# Substitution analysis of a minibinder against a PepSY domain-containing protein

The target was a PepSY domain-containing protein from Pseudomonadota.

Target sequence: MKKIQSILMVSMLLGTISVPAMADNDERIYRENRNQYITHDKAREIAIESVGGGYVKHDDVDFEYNRQYGAHFEVEVHGQDGREYEIKIDAKTGKVLYKHQDQ

Starting binder sequence: QPPSNLSDEEVKEIVEELIEKARQKIGEEKFKEAVYGDGEGDGLDYFQKEFEKQADKYIKEKNLKDKKKAFMFFYNQFMKYVKEKRQQQ

The predicted pose of the binder on its target:
């Protein structure tokens, strides 16, 4: 995290830019330990079920590793009820750790 | 229930066509990774991204009234399709 900064003003000036996709520490942790974790697709399924049905955009399933939740997935679900939910799912067990309904 | 007076069967047929268009757009290799892969999060993202585009285009072209509801029904059928393919007989 300490080395993340505005990355590539020069790259944008000189040619076709790839969106700067810097592998962050969380993505690396996932890849190095992936045999211990459920998949992103499984996390998506669990999150949708946890709110009774809904839609998750592509790229709205993120693996995170932090002190508060450990290894977990964060999923934004657009529920069938028209509300949005933030779901955190334990990456090892698939247990729903946190569910918050937006206003 | 189904959006804009579409039957369940009509929604399924529409989604199958949208899936085929998305498959053609992303190519067979990406499609196989998305559908028959080991379930990694990125494996489905390309396929779903293209499906979302096709679904949005269909909804706009057909001027469906309940756009969010229609999209939700299409998405549910899309995810059901992927789940069934991954379960393999």
């Amino acid at each position: 995290m300490k080395k993340i900064q505005s990355i590539l003003m020069v790259s944008m000036l000189l040619g076709t830019i790839s969106v700067p996709a810097m592998a962050d520490n969380d993505e690396r942790i996932y890849r190095e330990n992936r045999n211990q974790y459920i998949t992103h697709d499984k996390a998506r399924e669990i999150a949708i079920e946890s709110v009774g049905g809904g839609y998750v955009k592509h790229d709205d399933v993120d693996f995170e590793y932090n002190r508060q939740y450990g290894a977990h997935f964060e999923v934004e679900v657009h529920g069938q009820d028209g509300r949005e939910y933030e779901i955190k799912i334990d990456a090892k067990t698939g247990k729903v750790l946190y569910k918050h309904q937006d206003q | 229930q189904p959006p804009s007076n579409l039957s369940d069967e009509e929604v399924k047929e529409i989604v199958e066509e949208l899936i085929e268009k998305a498959r053609q757009k992303i190519g067979e290799e990406k499609f196989k990774e998305a559908v028959y892969g080991d379930g990694e999060g990125d494996g489905l993202d390309y396929f779903q991204k293209e499906f979302e585009k096709q679904a949005d285009k269909y909804i706009k072209e057909k001027n469906l009234k309940d756009k969010k509801k229609a999209f939700m029904f299409f998405y549910n059928q899309f995810m059901k399709y992927v789940k069934e393919k991954r379960q393999q007989q």

All structures and outcomes described here were computational predictions, and none was tested experimentally.

## 1. E52K

In silico, the affinity of the E52K candidate declined sharply relative to the starting sequence, which remained the working design. Binder Glu52, in helix 3, had rested against target His58 and hydrogen-bonded to its backbone and side chain. With lysine, no reliable binding mode emerged, plausibly because an amine cannot replace the carboxylate as a hydrogen-bond acceptor.

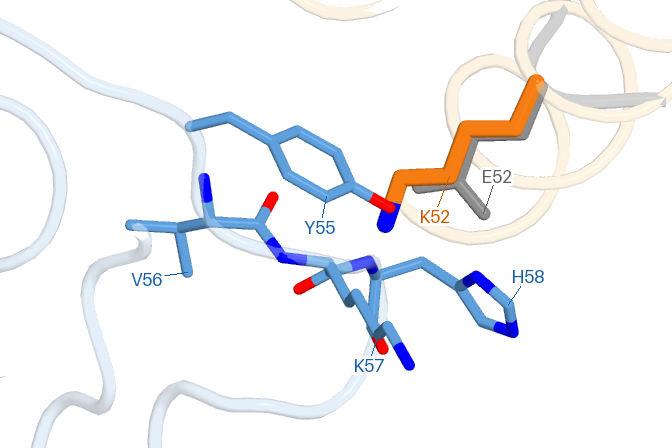
E52K near target Lys57 and His58, with the old side chain in gray, the new one in orange and target residues in blue. Only one of the repeated predictions is pictured each time, with dashes for its possible hydrogen bonds; the discussion ignores those that don't recur across predictions.

## 2. D38Q/G41Y/F71L/Y75P

The D38Q/G41Y/F71L/Y75P substitutions greatly decreased predicted affinity and left the binder's placement uncertain. Binder loop residues Asp38 and Gly41 had made little or no contact, whereas Phe71 and Tyr75 in helix 4 had both lain against target Tyr55. Losing two aromatic rings and inserting a helix-disrupting proline were likely costs, although their effects were not separated.

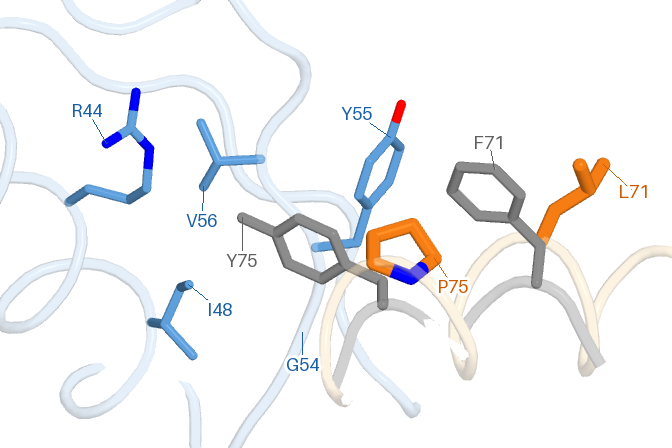
Y75P and F71L with target Gly54, Tyr55 and Val56.

## 3. Y75W

The Y75W candidate was predicted to engage the target far less strongly than the working design did. Binder Tyr75 had packed against target Tyr55, but tryptophan gave no well-defined complex. Aromatic character alone thus appeared insufficient: the larger indole may have fitted poorly, or the tyrosine hydroxyl may have mattered.

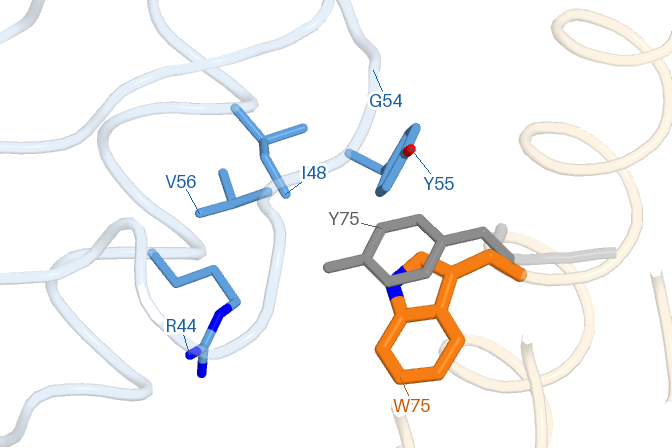
Y75W with target Arg44, Ile48, Tyr55 and Val56.

## 4. G39T/E40H/K49H/Y75E

With G39T/E40H/K49H/Y75E, the modelled association deteriorated severely, and the binder could not be placed reliably. In its loop, Gly39 had only grazed the target, while Glu40 had hydrogen-bonded to target Tyr30 and formed a salt bridge with Arg34. Binder Lys49 and Tyr75 had contacted target His58 and Tyr55, respectively. Exchanging an aromatic ring for a carboxylate beside Tyr55 was one of several possible causes.

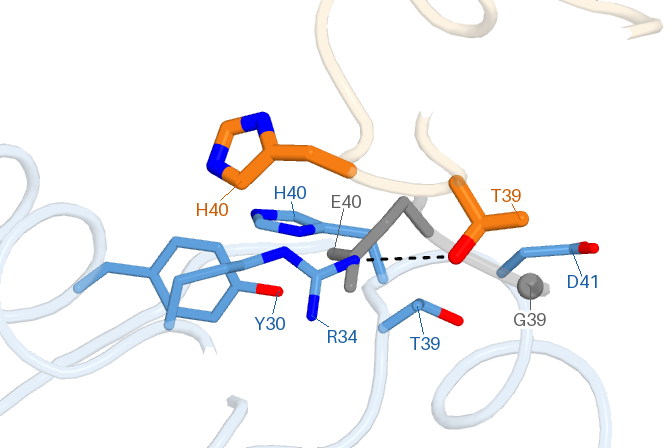
E40H and G39T with target Tyr30, Arg34 and Thr39.

## 5. G39R

The computed affinity of the G39R candidate fell below that of the working design. Binder Gly39 had lightly brushed target Thr39, His40 and Asp41, and arginine yielded no dependable arrangement of the two chains. Such faint contacts did not explain the loss, although the loop may have needed glycine's small size or backbone flexibility.

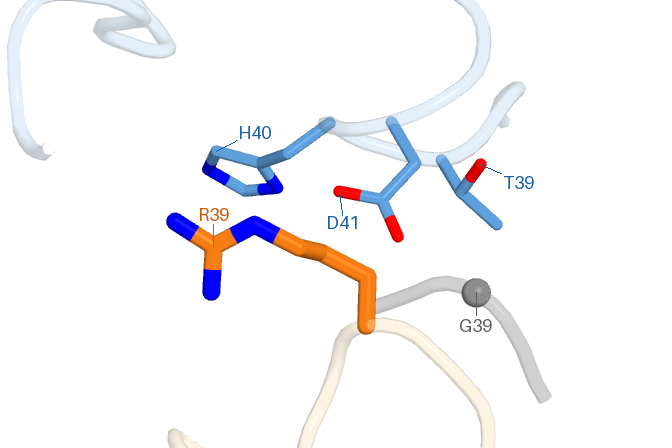
G39R with target Thr39, His40 and Asp41.

## 6. E40Y/Q48M/F71M/Y75R

Introducing E40Y/Q48M/F71M/Y75R greatly lowered predicted affinity, and no clear binding mode remained. The substitutions removed the charge that paired binder Glu40 with target Arg34, and the amide through which binder Gln48, in helix 3, bonded to the backbone of target Val56. They also replaced both binder rings adjoining target Tyr55. Any of these losses could have contributed.

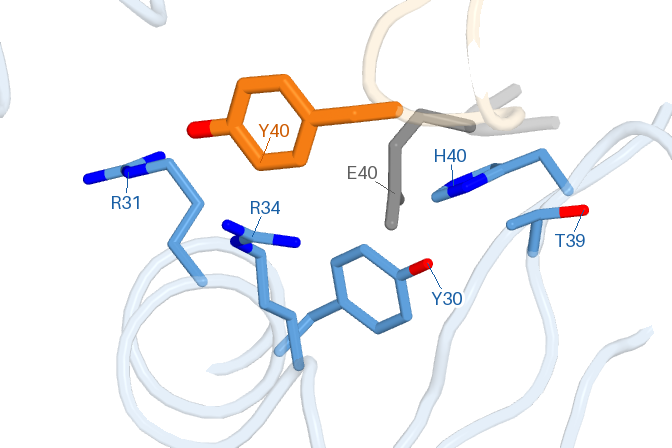
E40Y with target Tyr30, Arg31 and Arg34.

## 7. Q48N/E52L/N76F/R86P

The Q48N/E52L/N76F/R86P candidate was expected to bind much more weakly than the working design, and its orientation was unresolved. Binder Gln48 and Glu52 had hydrogen-bonded to target Val56 and His58, respectively; asparagine has less reach, and leucine has no polar group. In helix 4, binder Asn76 had been peripheral, but Arg86 had formed a salt bridge with target Asp41, which proline could not supply.

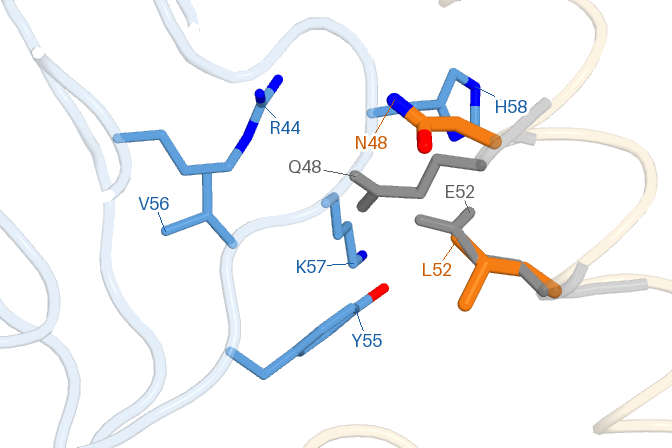
E52L and Q48N with target Val56, Lys57 and His58.

## 8. E40T/E52D/M72F/K83Q

With E40T/E52D/M72F/K83Q, predicted association worsened greatly, leaving no convincing complex. The binder lost the charges that had paired its Glu40 with target Arg34 and its Lys83 with target Glu45. The acid facing target His58 was also shortened, and binder Met72, which had lain against target Gly54 and Tyr55, became a rigid ring. No single cause could be assigned.

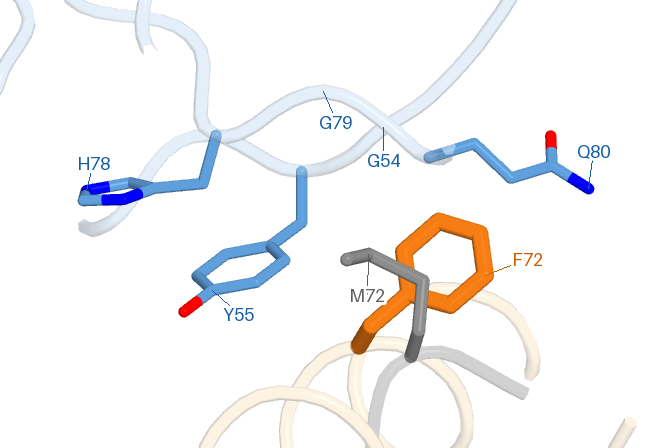
M72F with target Gly54, Tyr55 and Gln80.

## 9. D45Y

In silico, the affinity of the D45Y candidate improved, and it became the working design. Binder Asp45, in helix 3, had formed a salt bridge with target Arg44 but also sat near the like-charged target Asp59. Tyrosine instead packed against target His58 and Asp59. Binder Glu40, Glu52 and Tyr75 gained contacts with target His40, Lys57 and Val56, respectively. Relief of repulsion and added packing probably outweighed the lost salt bridge.

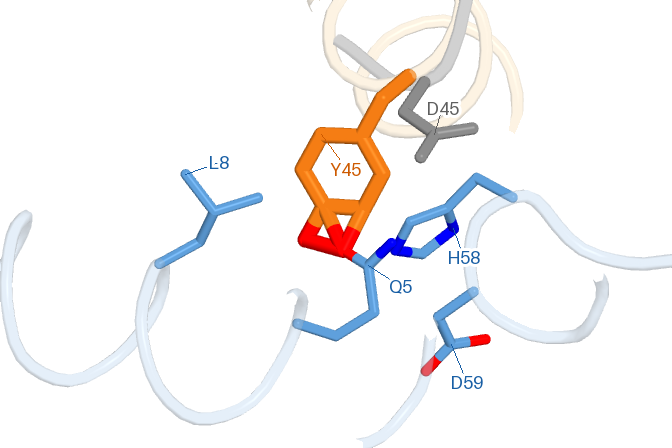
D45Y with target His58 and Asp59.

## 10. L44P/Y45V/K83I/R86N

The L44P/Y45V/K83I/R86N substitutions sharply decreased predicted affinity and left the docking uncertain. Binder Leu44 had made only slight contact, but proline there may have distorted helix 3. Valine removed the ring covering target His58 and Asp59, and replacing binder Lys83 and Arg86 removed the salt-bridge partners of target Glu45 and Asp41.

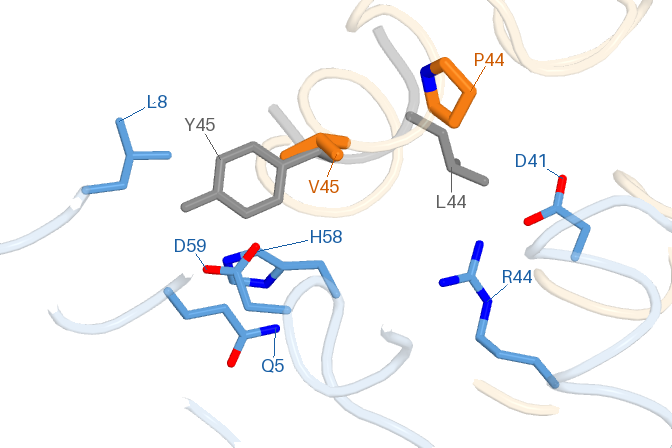
Y45V and L44P with target Asp41, Arg44, His58 and Asp59.

## 11. D38H/K49A/E52D/R86Y

As modelled, the D38H/K49A/E52D/R86Y candidate engaged the target less strongly than the working design did. The binder shifted, and the salt bridges from its Asp38 and Arg86 to target Arg34 and Asp41 disappeared. Binder Ala49 still touched target His58, while Asp52 kept only the hydrogen bond to that residue's backbone, suggesting that it lacked glutamate's reach. New contacts, including a salt bridge from binder Asp56 to target Lys57, apparently did not compensate.

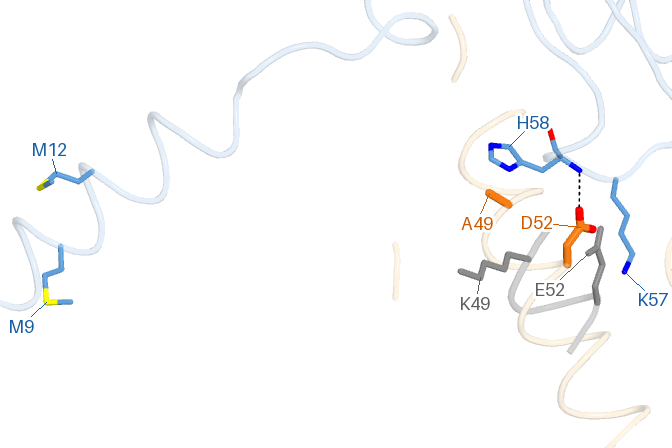
E52D and K49A with target Lys57 and His58.

## 12. E40D/Y45F/Q48I/N76E

With E40D/Y45F/Q48I/N76E, computed association deteriorated greatly, and no trustworthy placement was found. The set shortened binder Glu40, which had hydrogen-bonded to target Tyr30 and His40, and removed the binder's Tyr45 hydroxyl and Gln48 amide. It also added a charge where binder Asn76 had skimmed target Gly54. Whether phenylalanine alone could replace Tyr45 remained open.

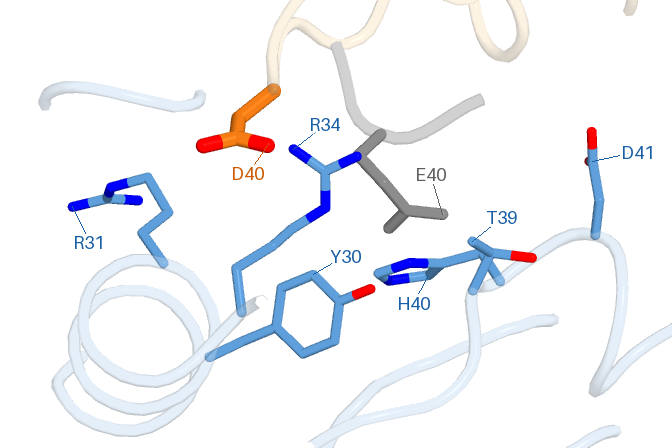
E40D with target Tyr30, Arg34 and His40.

## 13. E40Q/G41D/Q48L/K57E

The predicted affinity of the E40Q/G41D/Q48L/K57E candidate rose far above that of the working design, and all four substitutions were carried forward. Binder Gln40 gave up the glutamate's hydrogen bonds, binder Asp41 made only glancing contacts, and binder Glu57 made no persistent ones. Binder Leu48 lost the bond to target Val56 but stayed against target His58.

The binder also repositioned: its Asp42 met target His40, and its Leu44 packed against target Asp41 and formed a backbone hydrogen bond to it. This reseating may have outweighed the lost polar contacts, which included the salt bridge from binder Asp38 to target Arg34, but no individual substitution could be credited.

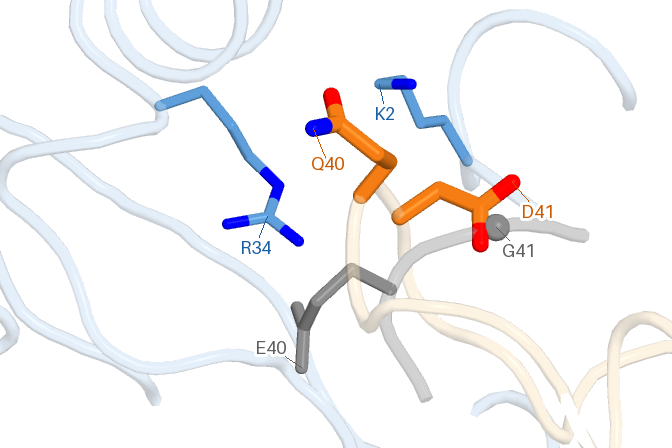
E40Q and G41D with target Lys2 and Arg34.

## 14. K49D

The K49D substitution greatly decreased the binder's predicted affinity. Like lysine, aspartate at this helix 3 position touched target His58. However, binder Leu44 lost its hydrogen bond to target Asp41, and binder Tyr45 and Leu48 parted from target Asp59 and His58, respectively. An added negative charge in the region of target Asp59 may have unsettled the helix's fit, despite new hydrogen bonds from binder Asp42 to target His40.

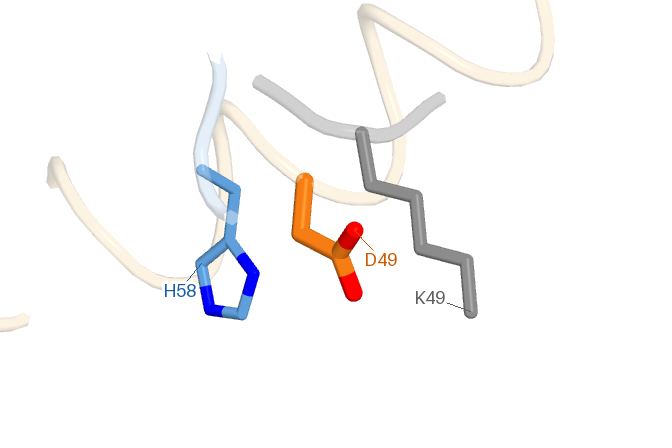
K49D with target His58.

## 15. L44I/Y45F/E52I/M79A

The L44I/Y45F/E52I/M79A candidate was predicted to engage the target far less strongly than the working design did, and its binding mode was ill-defined. Binder Met79 had been marginal, whereas Leu44, Tyr45 and Glu52 had together contacted target Asp41 and Lys57 through Asp59. Isoleucine could not reproduce the hydrogen bonds of Glu52, a plausible cost that was not isolated here.

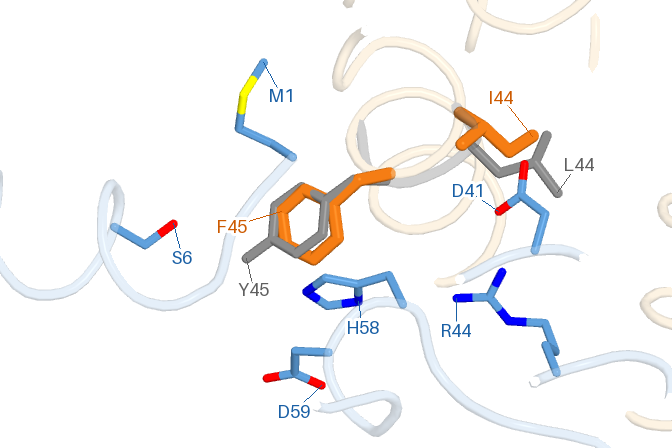
Y45F and L44I with target Asp41, Arg44, His58 and Asp59.

## 16. N63G

With N63G, the modelled association weakened severely. Neither residue at this binder loop position made lasting contact with the target, so direct interactions did not account for the result. The binder nevertheless moved, losing the contacts of its Tyr45 with target Asp59 and its Leu48 with target His58, along with the bond from its Glu52 to the His58 side chain. Glycine may have loosened the loop connecting helices 3 and 4.

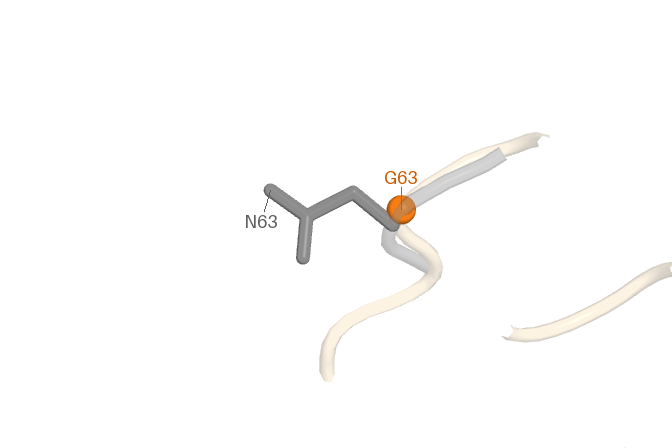
N63G, with no target residue near enough to be drawn.

## 17. Y45E

In silico, the affinity of the Y45E candidate dropped far below that of the working design. Binder Glu45 exchanged tyrosine's packing for a salt bridge with target Arg44 and a hydrogen bond to the backbone of target Asp59. The binder shifted, its Asp42 left target His40, and its Leu44 lost the bond to target Asp41. Together with D45Y, this suggested that the site preferred a neutral ring to an acid, even one that formed a salt bridge.

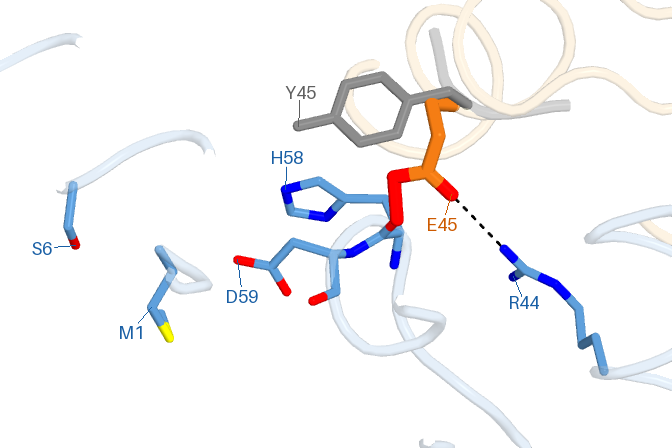
Y45E with target Arg44, His58 and Asp59.

## 18. R86H

The R86H substitution greatly reduced predicted affinity. Binder Arg86 had formed a salt bridge with target Asp41, whereas histidine, shorter and mostly uncharged, made no stable contact. Binder Tyr45, Leu48 and Tyr75 also lost packing, although binder Asp42 gained hydrogen bonds. The salt bridge therefore probably helped hold both helices in position on the target.

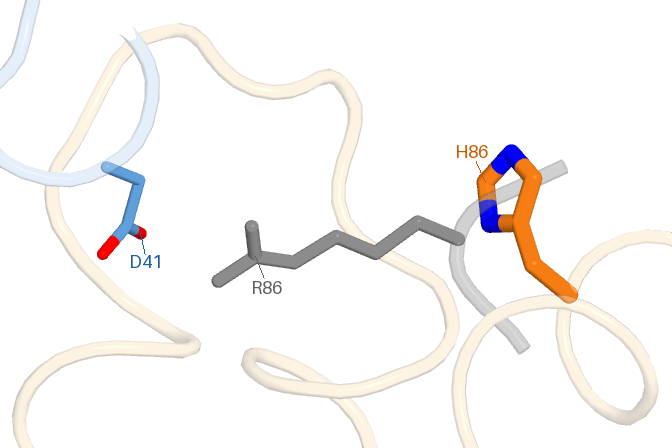
R86H with target Asp41.

## Final design and predicted preferences of the target

Candidate 13 was the best design overall. It carried E40Q/G41D/D45Y/Q48L/K57E, had a confidently modelled interface and was predicted to bind far more strongly than the starting sequence.

Final binder sequence: QPPSNLSDEEVKEIVEELIEKARQKIGEEKFKEAVYGDGQDDGLYYFLKEFEKQADEYIKEKNLKDKKKAFMFFYNQFMKYVKEKRQQQ

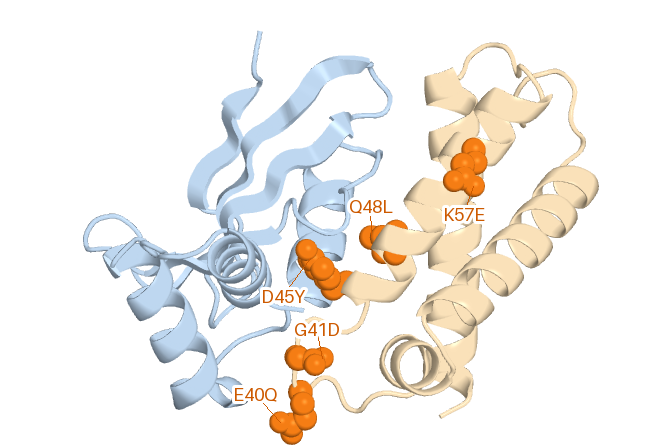
The final complex, with the target in pale blue, the binder in pale orange and side chains that differ from the start as orange spheres.

The predictions favored a binder that surrounded target His58 with helix 3 side chains: a tyrosine ring at position 45, leucine at 48, lysine rather than aspartate at 49, and a hydrogen-bonding glutamate at 52. Leu48 was supported only as part of a combined change. Nearby, binder Asp42 and Leu44 met target His40 and Asp41. On helix 4, the favored design placed Phe71, Met72 and Tyr75 against target Tyr55, with Tyr75 also bonding to the backbone of target Val56; of these three, only Tyr75 was varied alone. A long, positively charged side chain at binder position 86 suited target Asp41.

The predictions argued against acids at binder positions 45 and 49, lysine at 52, tryptophan at 75 and histidine at 86. Helical prolines also appeared unfavorable, although they were tried only in combinations. Finally, they favored retaining the binder's loop residues Gly39 and Asn63, even though these made little or no contact with the target.